# Designing a helical minibinder for a bacterial DNA repair methyltransferase

An arginine-rich surface poses a double problem: its positive charges call for acidic partners, while the hydrocarbon stems beneath them offer nonpolar surface to bury. This site on bacterial methylated-DNA--protein-cysteine methyltransferase combined such arginines with aromatic and small hydrophobic residues.

Target sequence: MASPFTQKIIETIRAIPEGSVTTYGRVAALAGNRRGARQVARVLHTSSRTENLPWHRVINREGRISLGELQGYDEQKRLLQAEGVRFDETDRIDLERFGWPPFDPMVTGA

Starting binder, 75 residues: DEQQAELDDLFIYQAHYIVGIFFPPIDRLERRLAALGGRSRRIKRQIRRLERRLERSVERLERVFEARDAALAAQ

Co-folded model of the target and the binder:
């Protein structure tokens, strides 16, 4: 039986819209524990298949895919590009443009 | 702080590395099982074995990083 925090992580990931991305830390914060980024990654690996989660929409805090080249980097990039997400010339995604949830630049802690 | 964030980033990268080793063969077996109408005890057993190995590998990674967290905190 999944813990309440794990349940909230799953719900948060499922809610990421097509064409948007978010980070492990943002998922953790929305799920109620901003120090839970590692647990977000664990949920992705243990529950993505059984819960049919959009795992490809979660990236690291630098705006980069966290997978290695031989471990699915190209697949995640293709899935995101197919949804309209763009990578710059250094393979970073502009989190201000593509990040979810959208944030007001007037709010501190963005 | 920055050192803690770096450990989190490394954990996340390594956890996805482990998943990336196991998901392709599991996915291929699941597609093959679906092509057989879900009728293969042998393929179901192979999938379960890989899934258990994946889970154990991630649990081992967690223990390694708990030790690294403790070592960092002792500095």
């Amino acid at each position: 039986m999944a813990s309440p925090f794990t349940q909230k992580i799953i719900e948060t990931i499922r809610a990421i819209p097509e064409g948007s991305v978010t980070t492990y830390g943002r998922v953790a914060a929305l799920a109620g524990n901003r120090r839970g980024a590692r647990q977000v990654a664990r949920v992705l690996h243990t529950s993505s298949r059984t819960e049919n989660l959009p795992w490809h929409r979660v990236i690291n805090r630098e705006g980069r895919i966290s997978l290695g080249e031989l471990q699915g980097y190209d697949e995640q990039k293709r899935l995101l590009q197919a949804e309209g997400v763009r990578f710059d010339e250094t393979d970073r995604i502009d989190l201000e443009r593509f990040g979810w949830p959208p944030f007001d630049p007037m709010v501190t802690g963005a | 702080d920055e050192q803690q964030a770096e450990l989190d980033d490394l954990f996340i990268y390594q956890a996805h590395y482990i998943v990336g080793i196991f998901f392709p063969p599991i996915d291929r077996l699941e597609r093959r099982l679906a092509a057989l109408g879900g009728r293969s005890r042998r393929i179901k057993r192979q999938i379960r074995r890989l899934e258990r190995r994946l889970e154990r590998s991630v649990e081992r990674l967690e223990r390694v990083f708990e030790a690294r967290d403790a070592a960092l905190a002792a500095q």

All structures and binding outcomes described here were computed, not measured. Each variant was made from the best design so far, called the working design, and its mutations were carried forward only if predicted binding improved.

## 1. I21M

The mutation I21M loosened the binder's predicted hold on the target and was discarded. In binder helix 1, I21 had made a backbone hydrogen bond to target Q71, whereas methionine only grazed that residue. The branched isoleucine may have helped position the backbone.

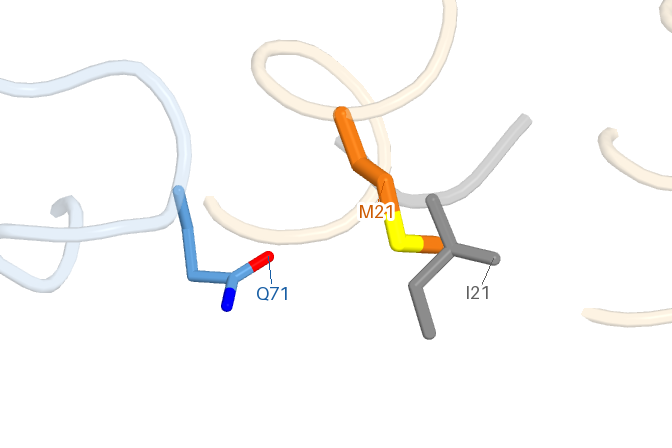
I21M beside target Q71, with the old side chain gray, the new one orange and target residues blue. These views use one predicted model apiece and draw its polar contacts as dashes; some don't hold up in repeat predictions, and the text doesn't count them.

## 2. I12V

Predicted affinity after I12V stood below that of the working design. Binder I12, in helix 1, had nestled against target Y24, A37 and A41; with valine, the binder could not be placed reliably. A side chain one carbon shorter probably underfilled this patch.

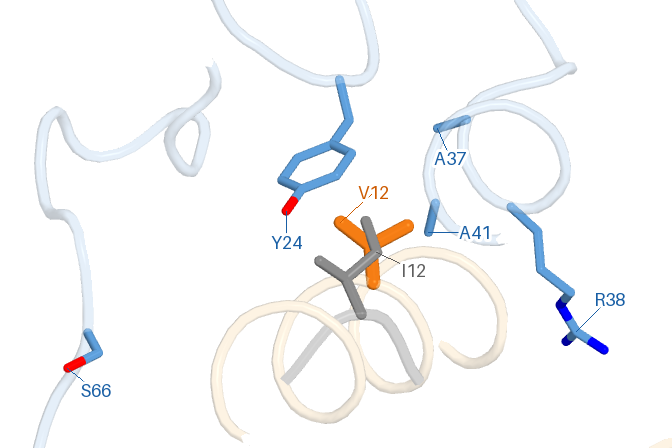
I12V among target Y24, A37, R38, A41 and S66.

## 3. G20K

Between G20K and the working design, the predicted advantage went to the working design. Binder G20, in helix 1, had brushed target Q71, and lysine left the binding geometry uncertain. Either its bulk or its positive charge could have been responsible.

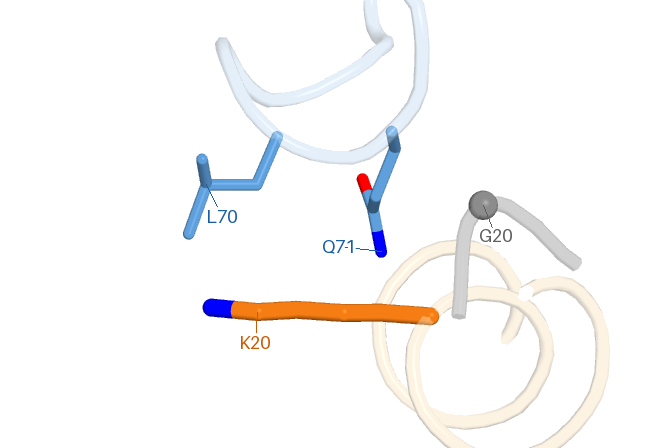
G20K near target L70 and Q71.

## 4. D9E+L54I

With D9E+L54I, the complex was expected to form less readily. Binder E9 kept the salt bridge to target R61 and also lay against it, while I54 in helix 2 turned a marginal contact with target H45 into a closer one. These apparent gains did not explain the decline, and neither mutation was kept.

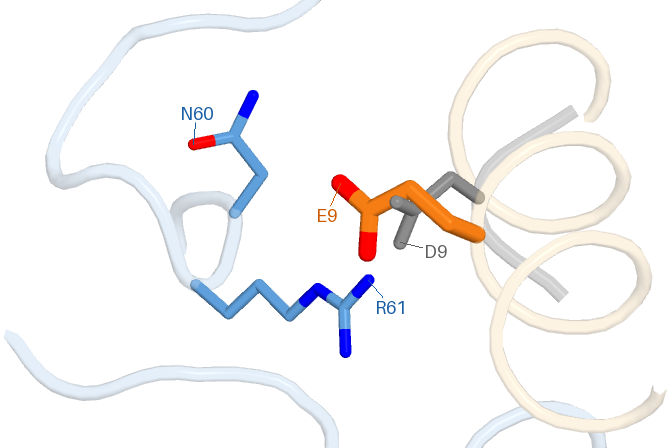
D9E beside target N60 and R61.

## 5. E30R+E59R

The E30R+E59R variant was predicted to bind about as strongly as the working design. Binder E30 had formed a salt bridge with target R49, and E59 had skimmed target R42. Each new arginine rested against its like-charged neighbour, and binder I12 lost contact with target A37 and A41. Added packing may have offset these costs.

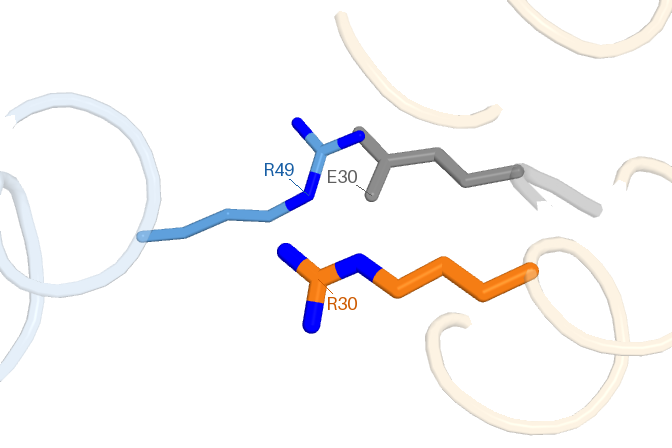
E30R beside target R49.

## 6. D8Y+I12M

The change D8Y+I12M made the modelled hold far looser, with no dependable arrangement of the complex. It removed binder D8's salt bridge to target R38 and replaced the isoleucine facing target Y24, A37 and A41 with flexible methionine. Lost charge and altered shape were both plausible causes, but could not be separated.

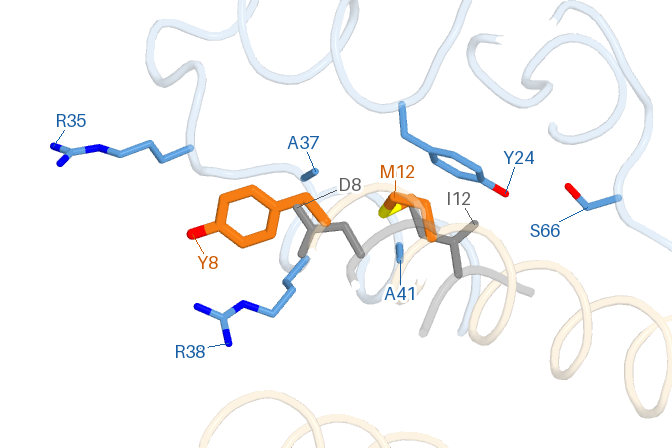
D8Y+I12M among target Y24, R35, A37, R38, A41 and S66.

## 7. H16W

Computed affinity after H16W stood above that of the working design, and the mutation was adopted. Binder H16, in helix 1, had hydrogen-bonded to target Y24 and leaned against Y24 and L67. Tryptophan preserved the hydrogen bond while lying against target L44, H45 and L67; its larger ring probably buried more surface while still offering an NH group. Elsewhere, binder A5 met target R61, and binder D9 approached the like-charged target E62.

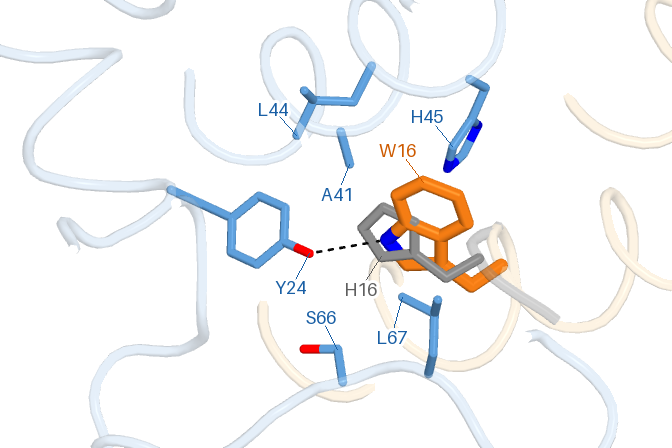
H16W among target Y24, A41, L44, H45, S66 and L67.

## 8. A5L

Set against the working design, A5L had the advantage in predicted binding and was retained. Early in binder helix 1, both alanine and leucine contacted target R61. No new partner appeared, but leucine may have covered more of the arginine's stem.

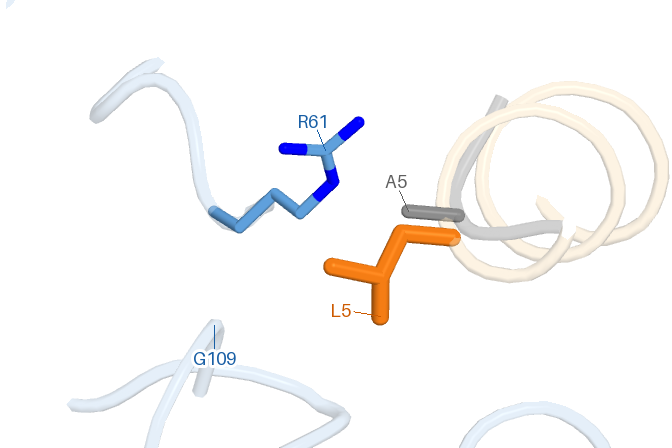
A5L near target R61 and G109.

## 9. E62D

When the binder underwent E62D, its complex was predicted to form far less readily. This helix 2 residue kept its salt bridge to target R42, although binder I12 lost contact with target A37. The shorter acid may have shifted the binder to reach its partner, but the contacts hardly explained so large a loss.

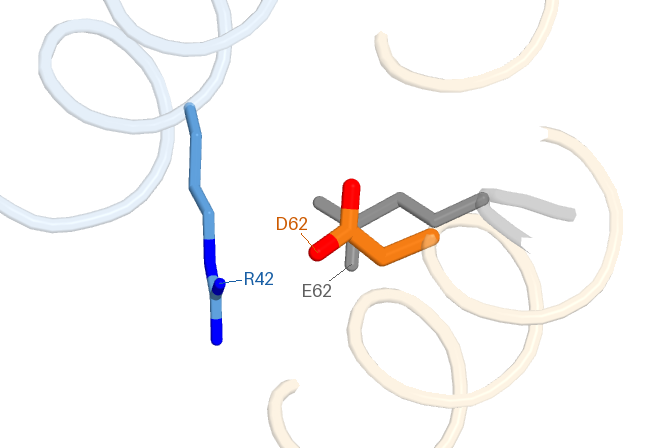
Binder mutation E62D beside target R42.

## 10. A15F

The A15F variant was predicted to bind more strongly than the working design, and replaced it. Binder A15, in helix 1, had made no lasting contact, whereas phenylalanine reached target A41, R42 and H45, apparently filling unused space. Binder W16 also gained contact with target A41, while binder V58 lost contact with target R42.

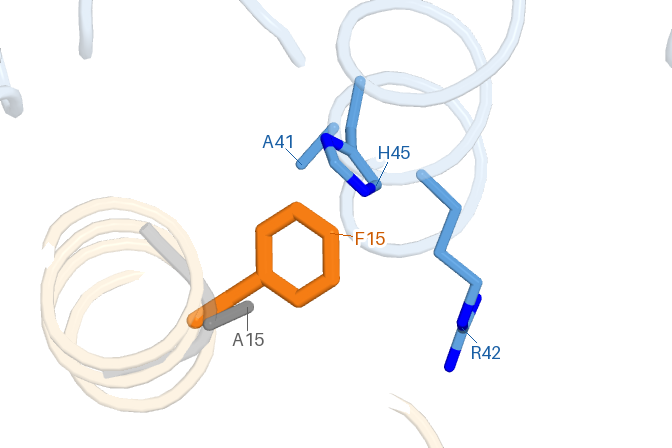
A15F among target A41, R42 and H45.

## 11. V58I

V58I left the predicted hold neither tighter nor looser, and was not kept. In binder helix 2, valine now had no consistent partner, and isoleucine scarcely reached target R42 and H45, suggesting a peripheral position. Binder E55 gained a salt bridge to target R42, while binder I12 parted from target A41.

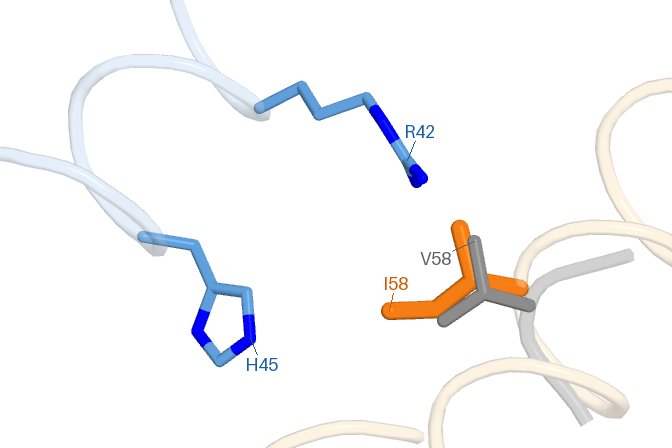
V58I near target R42 and H45.

## 12. K44A+L54Q

Predicted affinity after K44A+L54Q rose above that of the working design, and both helix 2 mutations were carried forward. Binder Q54 hydrogen-bonded to target H45, which leucine had only brushed. Position 44 engaged the target in neither form, though removing a positive charge might have suited this basic site. Binder F23 met target Q71, binder E55 paired with target R42, and binder I12 lost target A41. Neither mutation could be credited alone.

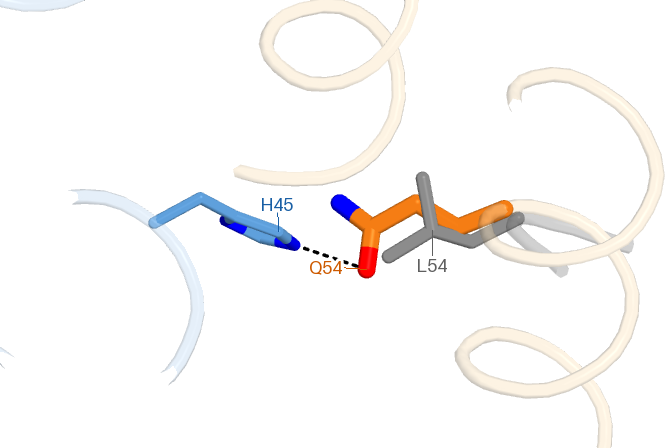
L54Q beside target H45.

## 13. Q4Y+Y13T

Q4Y+Y13T tied with the working design in predicted binding and was set aside. In binder helix 1, Y4 lay against target R35 as glutamine had. Threonine gave up Y13's hydrogen bonds to target N60 and E62 and its contact with target S66. Binder D8 gained target A37, and binder F23 lost target Q71. Either Y13's bonds contributed little, or other changes compensated.

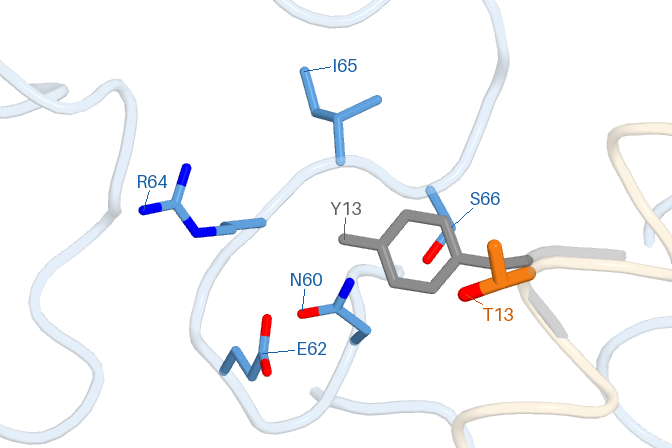
Y13T near target N60, E62, R64, I65 and S66.

## 14. D9A

With D9A, the complex was expected to form about as readily, so aspartate stayed. Binder D9 had lain against target R61 in a salt bridge, whereas alanine made only glancing contact. The bridge seemed dispensable, perhaps because binder E2 and L5 also engaged that arginine.

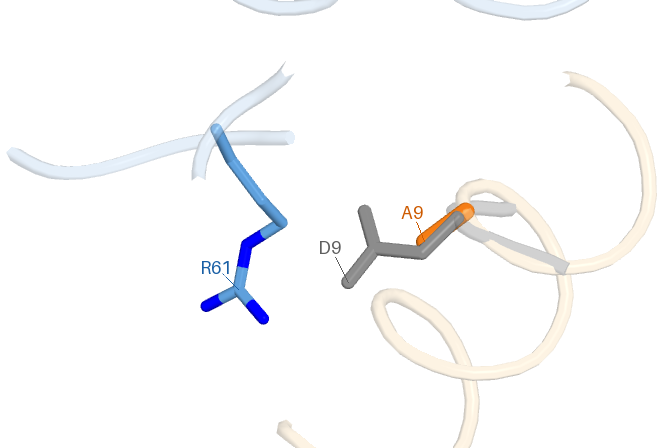
D9A beside target R61.

## 15. V19E+D69A

The V19E+D69A variant was predicted to bind far more weakly than the working design, and its placement was unreliable. Binder V19, in helix 1, had rested against target H45, and D69, in helix 2, had formed a salt bridge with target R38. Burying a new charge, losing that bridge, or both could have caused the decline.

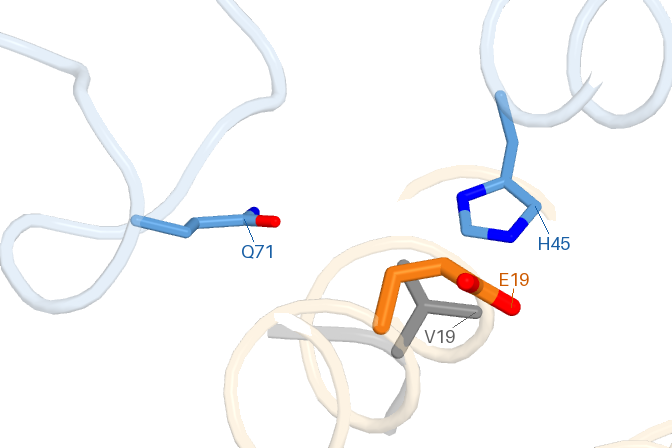
V19E near target H45 and Q71.

## 16. F15N+D69E

The change F15N+D69E greatly loosened the modelled hold. Binder N15 hardly reached target A41 and R42 and no longer met H45, while binder E69 kept the bridge to target R38 and added packing there. Binder D8 lost its bridge to target R38, and binder Y13 lost target N60 and S66. New packing of binder F11 and Q54 against target R42 and H45, respectively, did not compensate. Loss of the ring was the likelier cause, though it was not tested separately here.

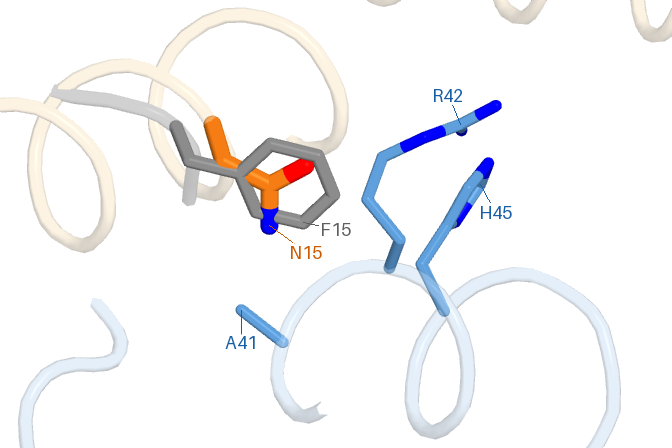
F15N among target A41, R42 and H45.

## The resulting design and what the target wants

The best design carried A5L+A15F+H16W+K44A+L54Q. It was predicted to bind far better than the starting design, with a confidently modelled interface.

Final sequence: DEQQLELDDLFIYQFWYIVGIFFPPIDRLERRLAALGGRSRRIARQIRRLERRQERSVERLERVFEARDAALAAQ

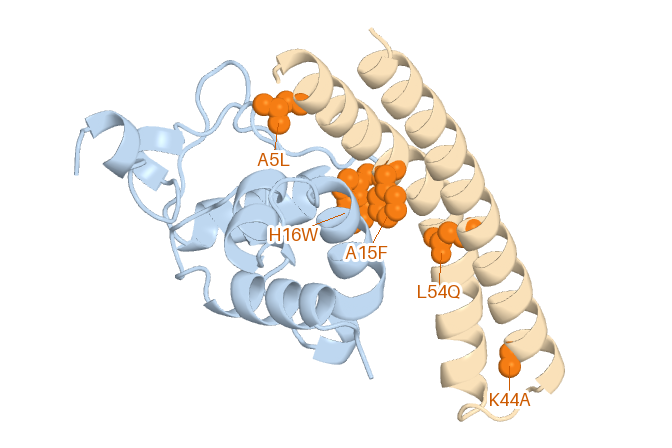
The final complex, with the target pale blue, the binder pale orange and side chains that differ from the start as orange spheres.

The predictions favored a nonpolar core on binder helix 1: isoleucine at 12 against target Y24, phenylalanine at 15 over target A41, R42 and H45, and tryptophan at 16, combining broad packing with a hydrogen bond to target Y24. Leucine at 5 suited target R61. Glutamine at 54, facing target H45, was favored together with alanine at 44.

Around this core, binder acids met target arginines. Glutamate at 62 was strongly preferred to aspartate opposite target R42, whereas the bridges from positions 9 and 30 appeared more negotiable. Paired mutations also argued, less directly, for keeping hydrophobic V19 against target H45 and acids at 8 and 69 against target R38. The predictions advised against shortening binder I12 or E62, exchanging F15 for a small polar residue, or introducing lysine at 20 or methionine at 21.